A nanobody against a bacterial DUF4280 protein

Our target was a bacterial DUF4280 domain-containing protein. The site combined several strands with neighbouring loops, offering methionines and other nonpolar side chains alongside exposed backbone.

Here is the target: MGLMAVSGAMILCTMGMAPGTLMAAVQSTCLAGGKPVAVINDIAPMTSVGACGMCTSMMNPAVSAATAAALGVLTPQPCVPVPMGPWKPGGAVIIGGAPCLSSDSMLNCAYGGVVSIANPGQTQVMI

And here is the starting binder, a 123-residue nanobody: EVQLVESGGGLVQPGGSLTLSCAASGFTVSTYPNAWYRQAPGKKRELVAGILRAGNTFYMDSVKGRFTISRDNAKNSVYLQMNSLRAEDTAVYYCATLLTYRSGGYRSSETLWGQGTLVTVSS

The two are predicted to dock like this:
């Protein structure tokens, strides 16, 4: 059982160096705590899934290239998420044909990170 | 078996200080993001502070300037130094680690939680 995640939620990537921001870009009509509710297909890079600072993953080609240029010293590069499908699991509430996003939902990035919701942005609605 | 065990909770007067500890076993704590959450009676569990794999820290506004999260790799432990404590800081405090592992050739993740330690701020 989790909390409904809304636009402005705090996200973390396991390979990131700072928290990022989740923005609800798929729909803006349904609100929780005065903010648009995010859904599982809010996965657009930099629009919905904000950068989590710098990326430390060697699976990120920018990181591996910069690290090679630095003679093997890990050299982080800006986070540009590459989402691998929708957030999972979805919440029980359906909004505009898509399950809502829960504080329990997670998203895989092709560069090896797992993105989670550290703060869903509201505390009133549970799903 | 992986495990987190919190300790250091207790009764403290307003304005006081307390250090919480979170000992990890079965994995290396610095490999994953770690966080402290808290749950006051009748409230939802809320994020307090976190420390990322690279050592960068972040804090919720309600505790910025008063709380400090840290990690000691030699002791495989995460700490929360709580200063200038207020009545509203009364809660059960939980240590959490976001574990990542391969499952079926794909990355899976789970949040590992400790049992919690009670902090009571009261005159």
């Amino acid at each position: 059982m989790g909390l409904m995640a809304v636009s402005g939620a705090m996200i973390l990537c396991t390979m990131g160096m700072a928290p990022g921001t989740l923005m609800a870009a798929v729909q803006s009509t349904c609100l929780a705590g005065g903010k648009p509710v995010a859904v599982i297909n809010d996965i657009a890079p930099m629009t919905s899934v904000g950068a989590c600072g710098m990326c430390t993953s060697m699976m990120n080609p920018a990181v591996s290239a910069a690290t090679a240029a630095a003679l093997g010293v890990l050299t982080p590069q800006p986070c540009v998420p590459v989402p691998m499908g929708p957030w999972k699991p979805g919440g029980a509430v359906i909004i505009g044909g898509a399950p809502c996003l829960s504080s329990d939902s997670m998203l895989n990035c092709a560069y090896g990170g797992v993105v989670s919701i550290a703060n869903p942005g509201q505390t009133q609605v549970m799903i | 078996e992986v495990q987190l065990v919190e300790s250091g909770g207790g009764l403290v007067q307003p304005g006081g200080s307390l250090t919480l500890s979170c000992a990890a076993s079965g994995f290396t704590v610095s490999t994953y993001p770690n966080a402290w959450y808290r749950q006051a009676p009748g409230k939802k569990r809320e994020l307090v502070a976190g420390i990322l794999r690279a050592g960068n820290t972040f804090y919720m506004d309600s505790v910025k300037g008063r709380f400090t999260i840290s990690r000691d790799n030699a002791k495989n432990s995460v700490y929360l130094q709580m200063n200038s404590l207020r009545a509203e800081d009364t809660a059960v405090y939980y240590c959490a680690t976001l574990l990542t592992y391969r499952s079926g050739g794909y990355r899976s993740s789970e949040t590992l939680w400790g049992q919690g330690t009670l902090v009571t701020v009261s005159s």

Numbering runs sequentially along each chain, not by an antibody scheme. Every structure and binding outcome here was computed, not measured.

At the start, the binder's second recognition loop, CDR2, lay across the target's stretch from Met10 to Pro19, while CDR3 reached the region from the target's Met106 to Val114. Each mutant was built on, and compared with, the best design so far, which I'll call the current lead. All mutations were in the binder.

1. Changing leucine 52 to glycine, arginine 53 to isoleucine and arginine 107 to lysine was predicted to make binding much weaker. In CDR2, Leu52 had rested on the target's Met17 and Ala18, and Arg53 on its Met15. In CDR3, Arg107 had hydrogen-bonded to the target's Asn108 and the backbone of its Cys109 and Gly112. No reliable complex emerged, so we can only infer that glycine gave up packing, or that lysine could not replace arginine's broad hydrogen-bonding head.

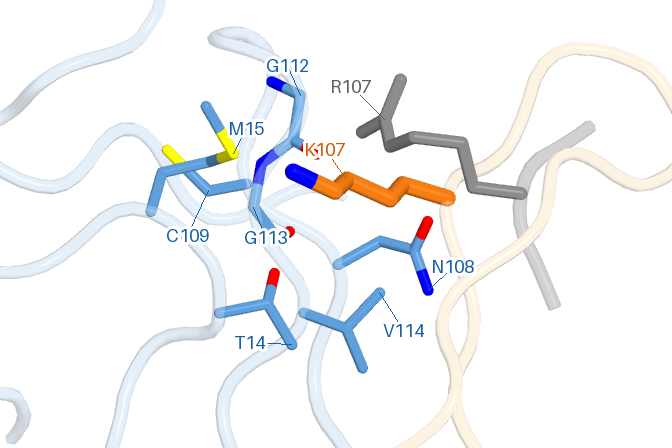
Arginine 107 (gray) to lysine (orange), overlaid on the earlier pose, with target residues including Asn108, Cys109 and Gly112 in blue. Throughout, dashed lines are the polar contacts of just the one model drawn; some don't hold up in repeat predictions, and the text doesn't count them.

2. Think of leucine 98 to proline with arginine 107 to tryptophan as a major downgrade to predicted binding. Leu98, at the base of CDR3, had touched the target's Thr14. The mutant could not be placed with confidence. Proline may have distorted the loop, and tryptophan may have missed arginine's hydrogen bonds.

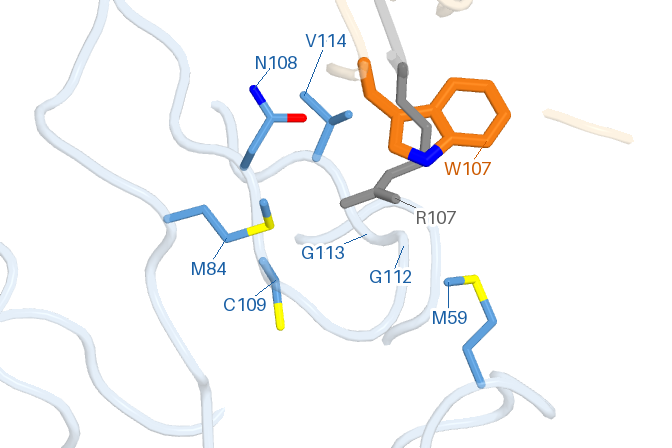
Arginine 107 to tryptophan, near the target's Met84, Asn108 and Gly112.

3. The computed outcome of arginine 53 to isoleucine with glutamate 110 to threonine was a large loss of binding. Glu110 in CDR3 had only grazed the target's Met106, whereas Arg53 had lain against its Met15. That made position 53 the likelier cause, though there was no dependable structure to check.

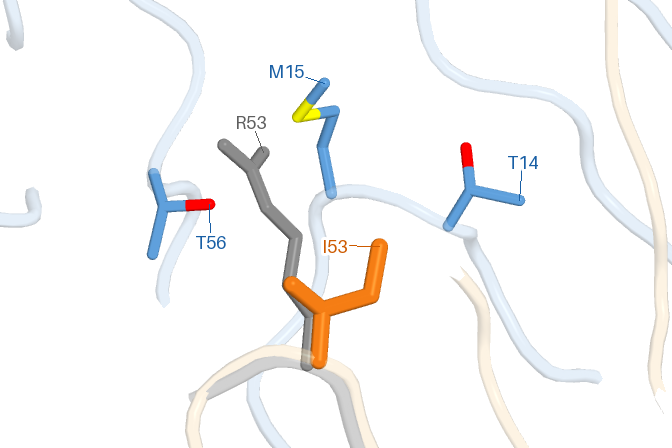
Arginine 53 to isoleucine, beside the target's Thr14, Met15 and Thr56.

4. The bottom line on leucine 52 to phenylalanine with serine 109 to valine was improved predicted binding. Phe52 kept the contacts with the target's Met17 and Ala18 and also reached its Leu12, Gly16 and Pro19. Val109 in CDR3 met the target's Met106 and Val114, as serine had, but offered them a nonpolar surface. Either mutation could have helped by burying more hydrophobic area. This mutant became the current lead.

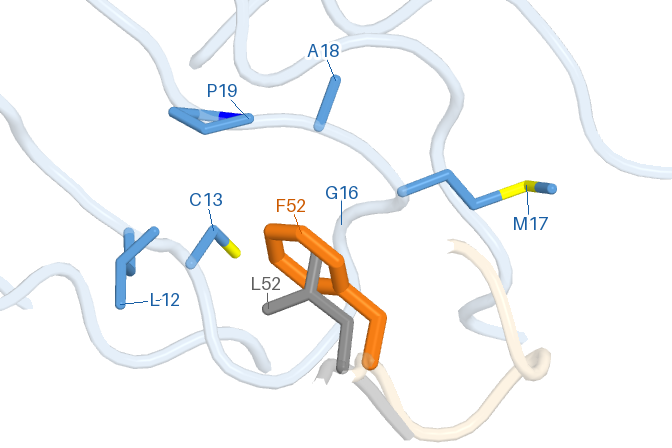
Leucine 52 to phenylalanine, among the target's Leu12, Gly16, Met17, Ala18 and Pro19.

5. Next came phenylalanine 52 to tyrosine with tyrosine 106 to histidine. Modelled binding was sharply diminished, and no convincing arrangement was found. Tyrosine would have brought a hydroxyl into the nonpolar patch around the target's Leu12, perhaps with no partner for it. But Tyr106 in CDR3 had leaned on the target's Asn108, so the smaller histidine could also have been responsible.

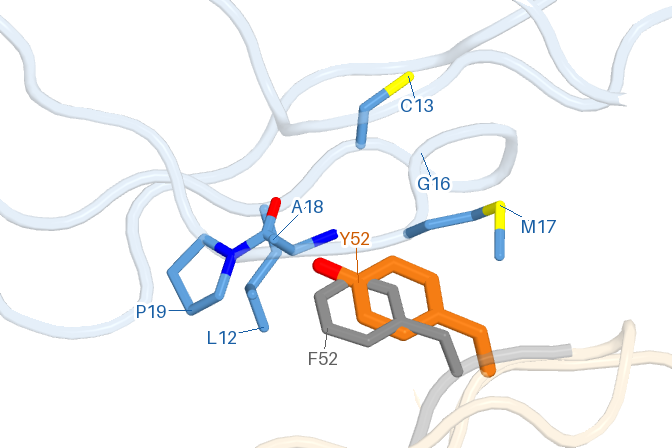
Phenylalanine 52 to tyrosine, near the target's Leu12, Met17 and Pro19.

6. Together, proline 33 to alanine, phenylalanine 52 to leucine and threonine 100 to asparagine appeared beneficial to predicted binding. Ala33 in CDR1 gave up proline's contact with the target's Thr14, which Asn100 in CDR3 touched just as threonine had. Leu52 covered the target's Leu12, Met17 and Ala18 but not its Gly16 or Pro19, and Val109 lost touch with the target's Met106. These contacts did not explain the gain. This mutant became the current lead, carrying Val109 forward.

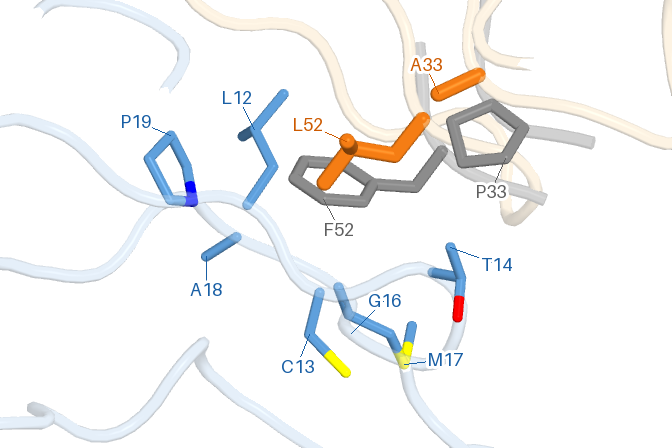
Phenylalanine 52 to leucine and proline 33 to alanine, with the target's Leu12, Thr14 and Met17.

7. Changing asparagine 56 to valine, phenylalanine 58 to tryptophan and glycine 105 to histidine was expected to make binding far weaker. In CDR2, Asn56 had sat against the target's Met17, and Phe58 against its Met10, Leu12 and Pro19. Gly105 in CDR3 had no lasting contact. The mutant's placement was uncertain, but tryptophan may have been too bulky, or the loop may have needed glycine's flexibility.

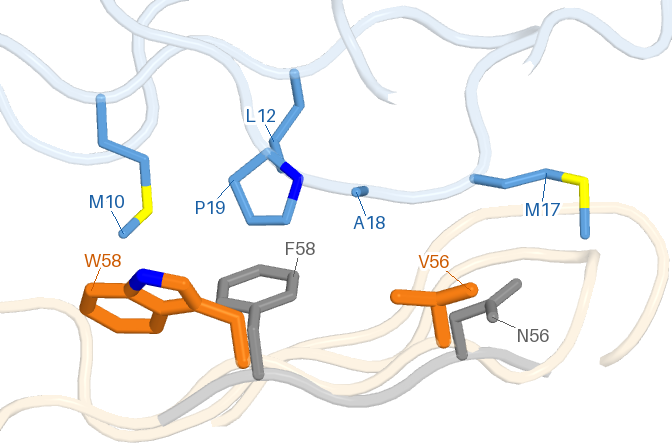
Phenylalanine 58 to tryptophan and asparagine 56 to valine, overlaid on the earlier pose by the target's Met10, Met17 and Pro19.

8. Think of asparagine 56 to serine with arginine 107 to proline as a steep downgrade to modelled binding. In the current lead, Arg107 hydrogen-bonded through its own backbone to the target's Asn108, and also bonded to the backbone of the target's Cys109 and Gly112. Proline has no hydrogen-bond donor at all, which may be why no credible complex formed. Serine might also have loosened the contact with the target's Met17.

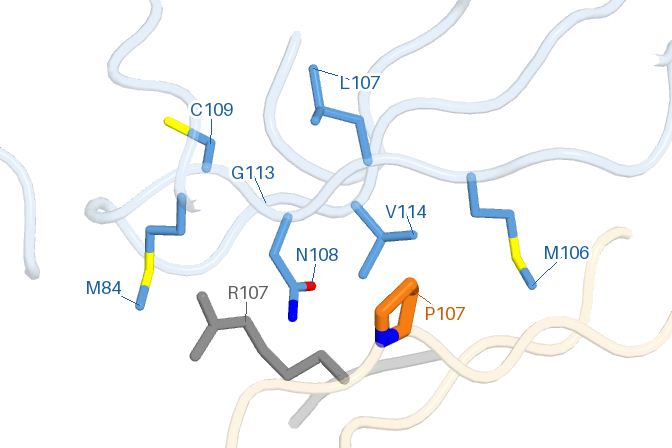
Arginine 107 to proline, near the target's Asn108, Cys109 and Val114.

9. The predicted outcome of arginine 53 to phenylalanine, leucine 98 to isoleucine and valine 109 to glutamate was a heavy loss of binding. Besides touching the target's Met15, Arg53 by now hydrogen-bonded to its Thr56, which a phenyl ring cannot do. Glutamate would have put a charge beside the target's Val114, while Leu98 had merely brushed its Leu12 and Ser116. Without a trustworthy structure, the first two effects were only plausible causes.

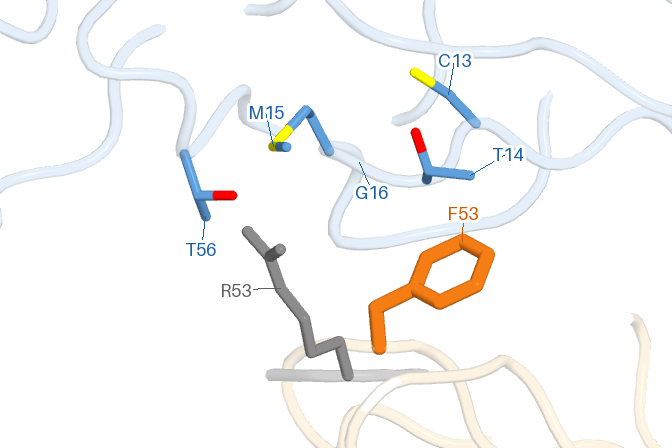
Arginine 53 to phenylalanine, beside the target's Met15 and Thr56.

10. The bottom line on asparagine 100 to arginine with arginine 107 to tyrosine was much poorer computed binding. Arg100 still touched the target's Thr14 and added a hydrogen bond to its Gly112 backbone, and Tyr106 gained contact with the target's Met84. Tyr107 kept its backbone bond to the target's Asn108 and still lay against Gly112, but lost arginine's bonds to the target's Cys109 and Gly112 backbone. The new contacts apparently could not make up for that loss, although Arg100 may have carried its own cost.

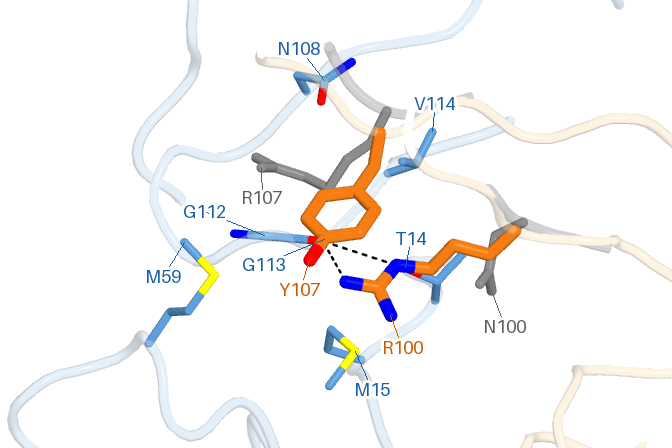
Arginine 107 to tyrosine and asparagine 100 to arginine, with the target's Thr14, Asn108 and Gly112.

11. Next came arginine 53 to isoleucine, phenylalanine 58 to lysine and valine 109 to glycine. Predicted binding was greatly diminished, with no settled position for the nanobody. Lysine would have brought charge to the target's Met10, Leu12 and Pro19, glycine had no side chain for its Val114, and isoleucine could not hydrogen-bond to its Thr56. Any of these could have hurt.

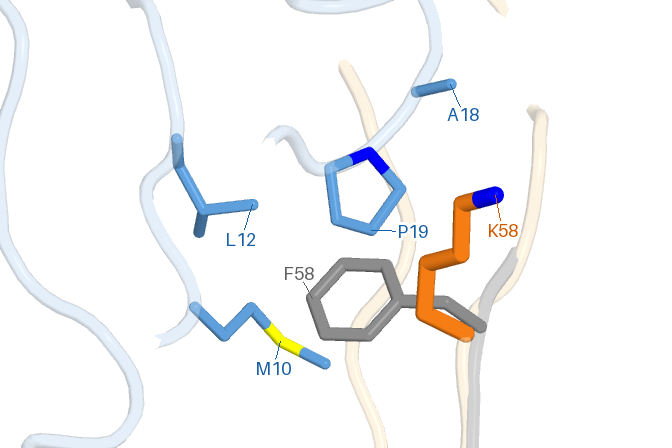
Phenylalanine 58 to lysine, overlaid on the earlier pose by the target's Met10, Leu12 and Pro19.

12. Together, leucine 52 to phenylalanine, arginine 53 to isoleucine and leucine 98 to phenylalanine appeared highly detrimental to modelled binding. The complex was too uncertain to read. Because Phe52 had served in an earlier lead, suspicion fell more on losing Arg53's contacts with the target's Met15 and Thr56, or on crowding by the ring at position 98.

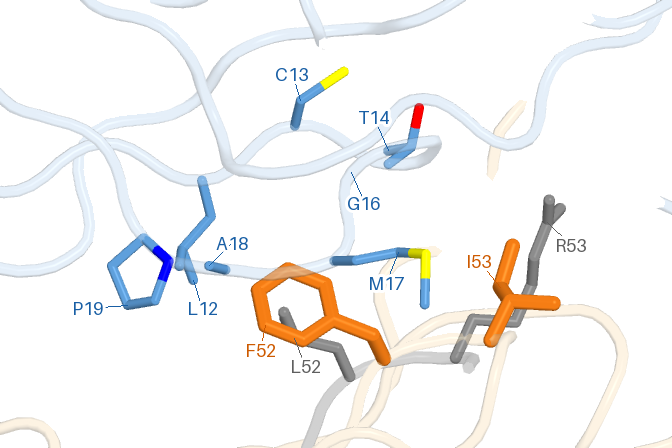
Leucine 52 to phenylalanine and arginine 53 to isoleucine, near the target's Leu12, Thr14 and Met17.

13. Changing alanine 33 to proline, asparagine 56 to serine and arginine 107 to histidine was predicted to weaken binding severely. No clear binding mode emerged. Pro33 had been compatible with the starting interface, so a likelier explanation was that histidine fell short of the target's Cys109 and Gly112 backbone, perhaps compounded by serine's smaller surface against its Met17.

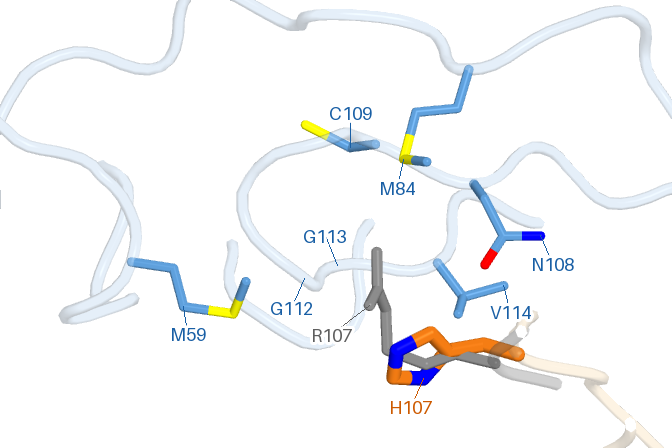
Arginine 107 to histidine, near the target's Asn108, Cys109 and Gly112.

14. Think of asparagine 56 to valine with phenylalanine 58 to aspartate as a large downgrade to expected binding. The new contacts could not be established, but a short, charged aspartate would be a poor substitute for a ring against the target's Met10, Leu12 and Pro19. Valine's effect beside the target's Met17 could not be separated out.

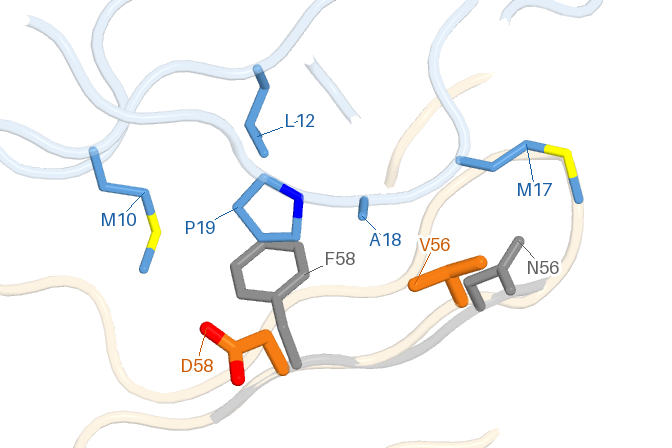
Phenylalanine 58 to aspartate and asparagine 56 to valine, overlaid on the earlier pose by the target's Met10, Leu12 and Met17.

15. The computed outcome of leucine 52 to lysine, valine 109 to alanine and glutamate 110 to threonine was a major loss of binding. No reliable fit was found. Lysine probably suited the target's nonpolar Leu12, Met17 and Ala18 badly, and alanine would have covered less of its Val114. Glu110 had no steady contact to lose.

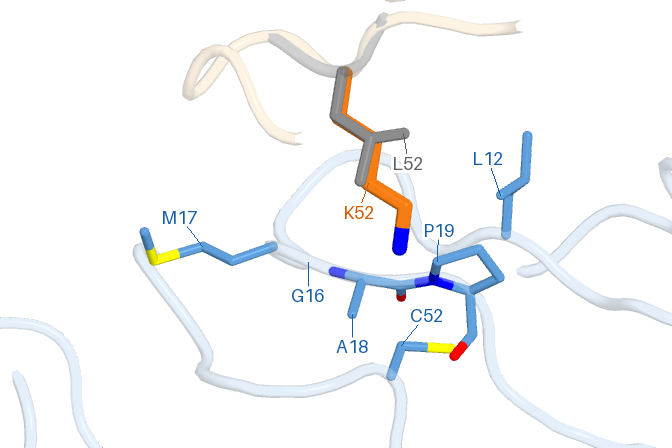
Leucine 52 to lysine, overlaid on the earlier pose by the target's Leu12, Met17 and Ala18.

The best design overall was therefore mutant 6, which differed from the start by proline 33 to alanine, threonine 100 to asparagine and serine 109 to valine. Its predicted binding was far better than the starting nanobody's, though its modelled interface was only moderately confident.

Here is its sequence: EVQLVESGGGLVQPGGSLTLSCAASGFTVSTYANAWYRQAPGKKRELVAGILRAGNTFYMDSVKGRFTISRDNAKNSVYLQMNSLRAEDTAVYYCATLLNYRSGGYRSVETLWGQGTLVTVSS

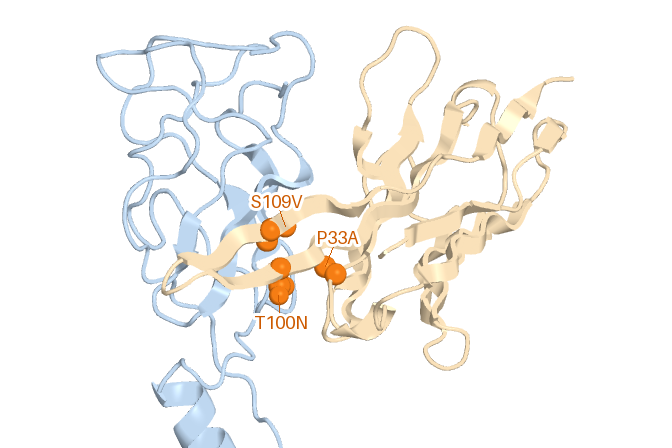
The final complex, with the target pale blue, the binder pale orange and side chains that differ from the start as orange spheres.

So what did this target want from a binder? The predictions favored nonpolar CDR2 side chains over the target's Met10 to Pro19 stretch: leucine or phenylalanine at 52 and phenylalanine at 58, with Ala54 and Asn56 against the target's Met17. They favored arginine at 53, reaching the target's Met15 and Thr56, and at 107, bonding to its Cys109 and Gly112 backbone. Valine at 109, against the target's Val114, arrived with an improvement, as did Ala33 and Asn100.

No mutation was tested alone, so each preference remains an inference. With that caution, the predictions argued against charge or glycine at binder positions 52 and 109, tyrosine at 52, charge or extra bulk at 58, and every replacement tried for Arg53 or Arg107.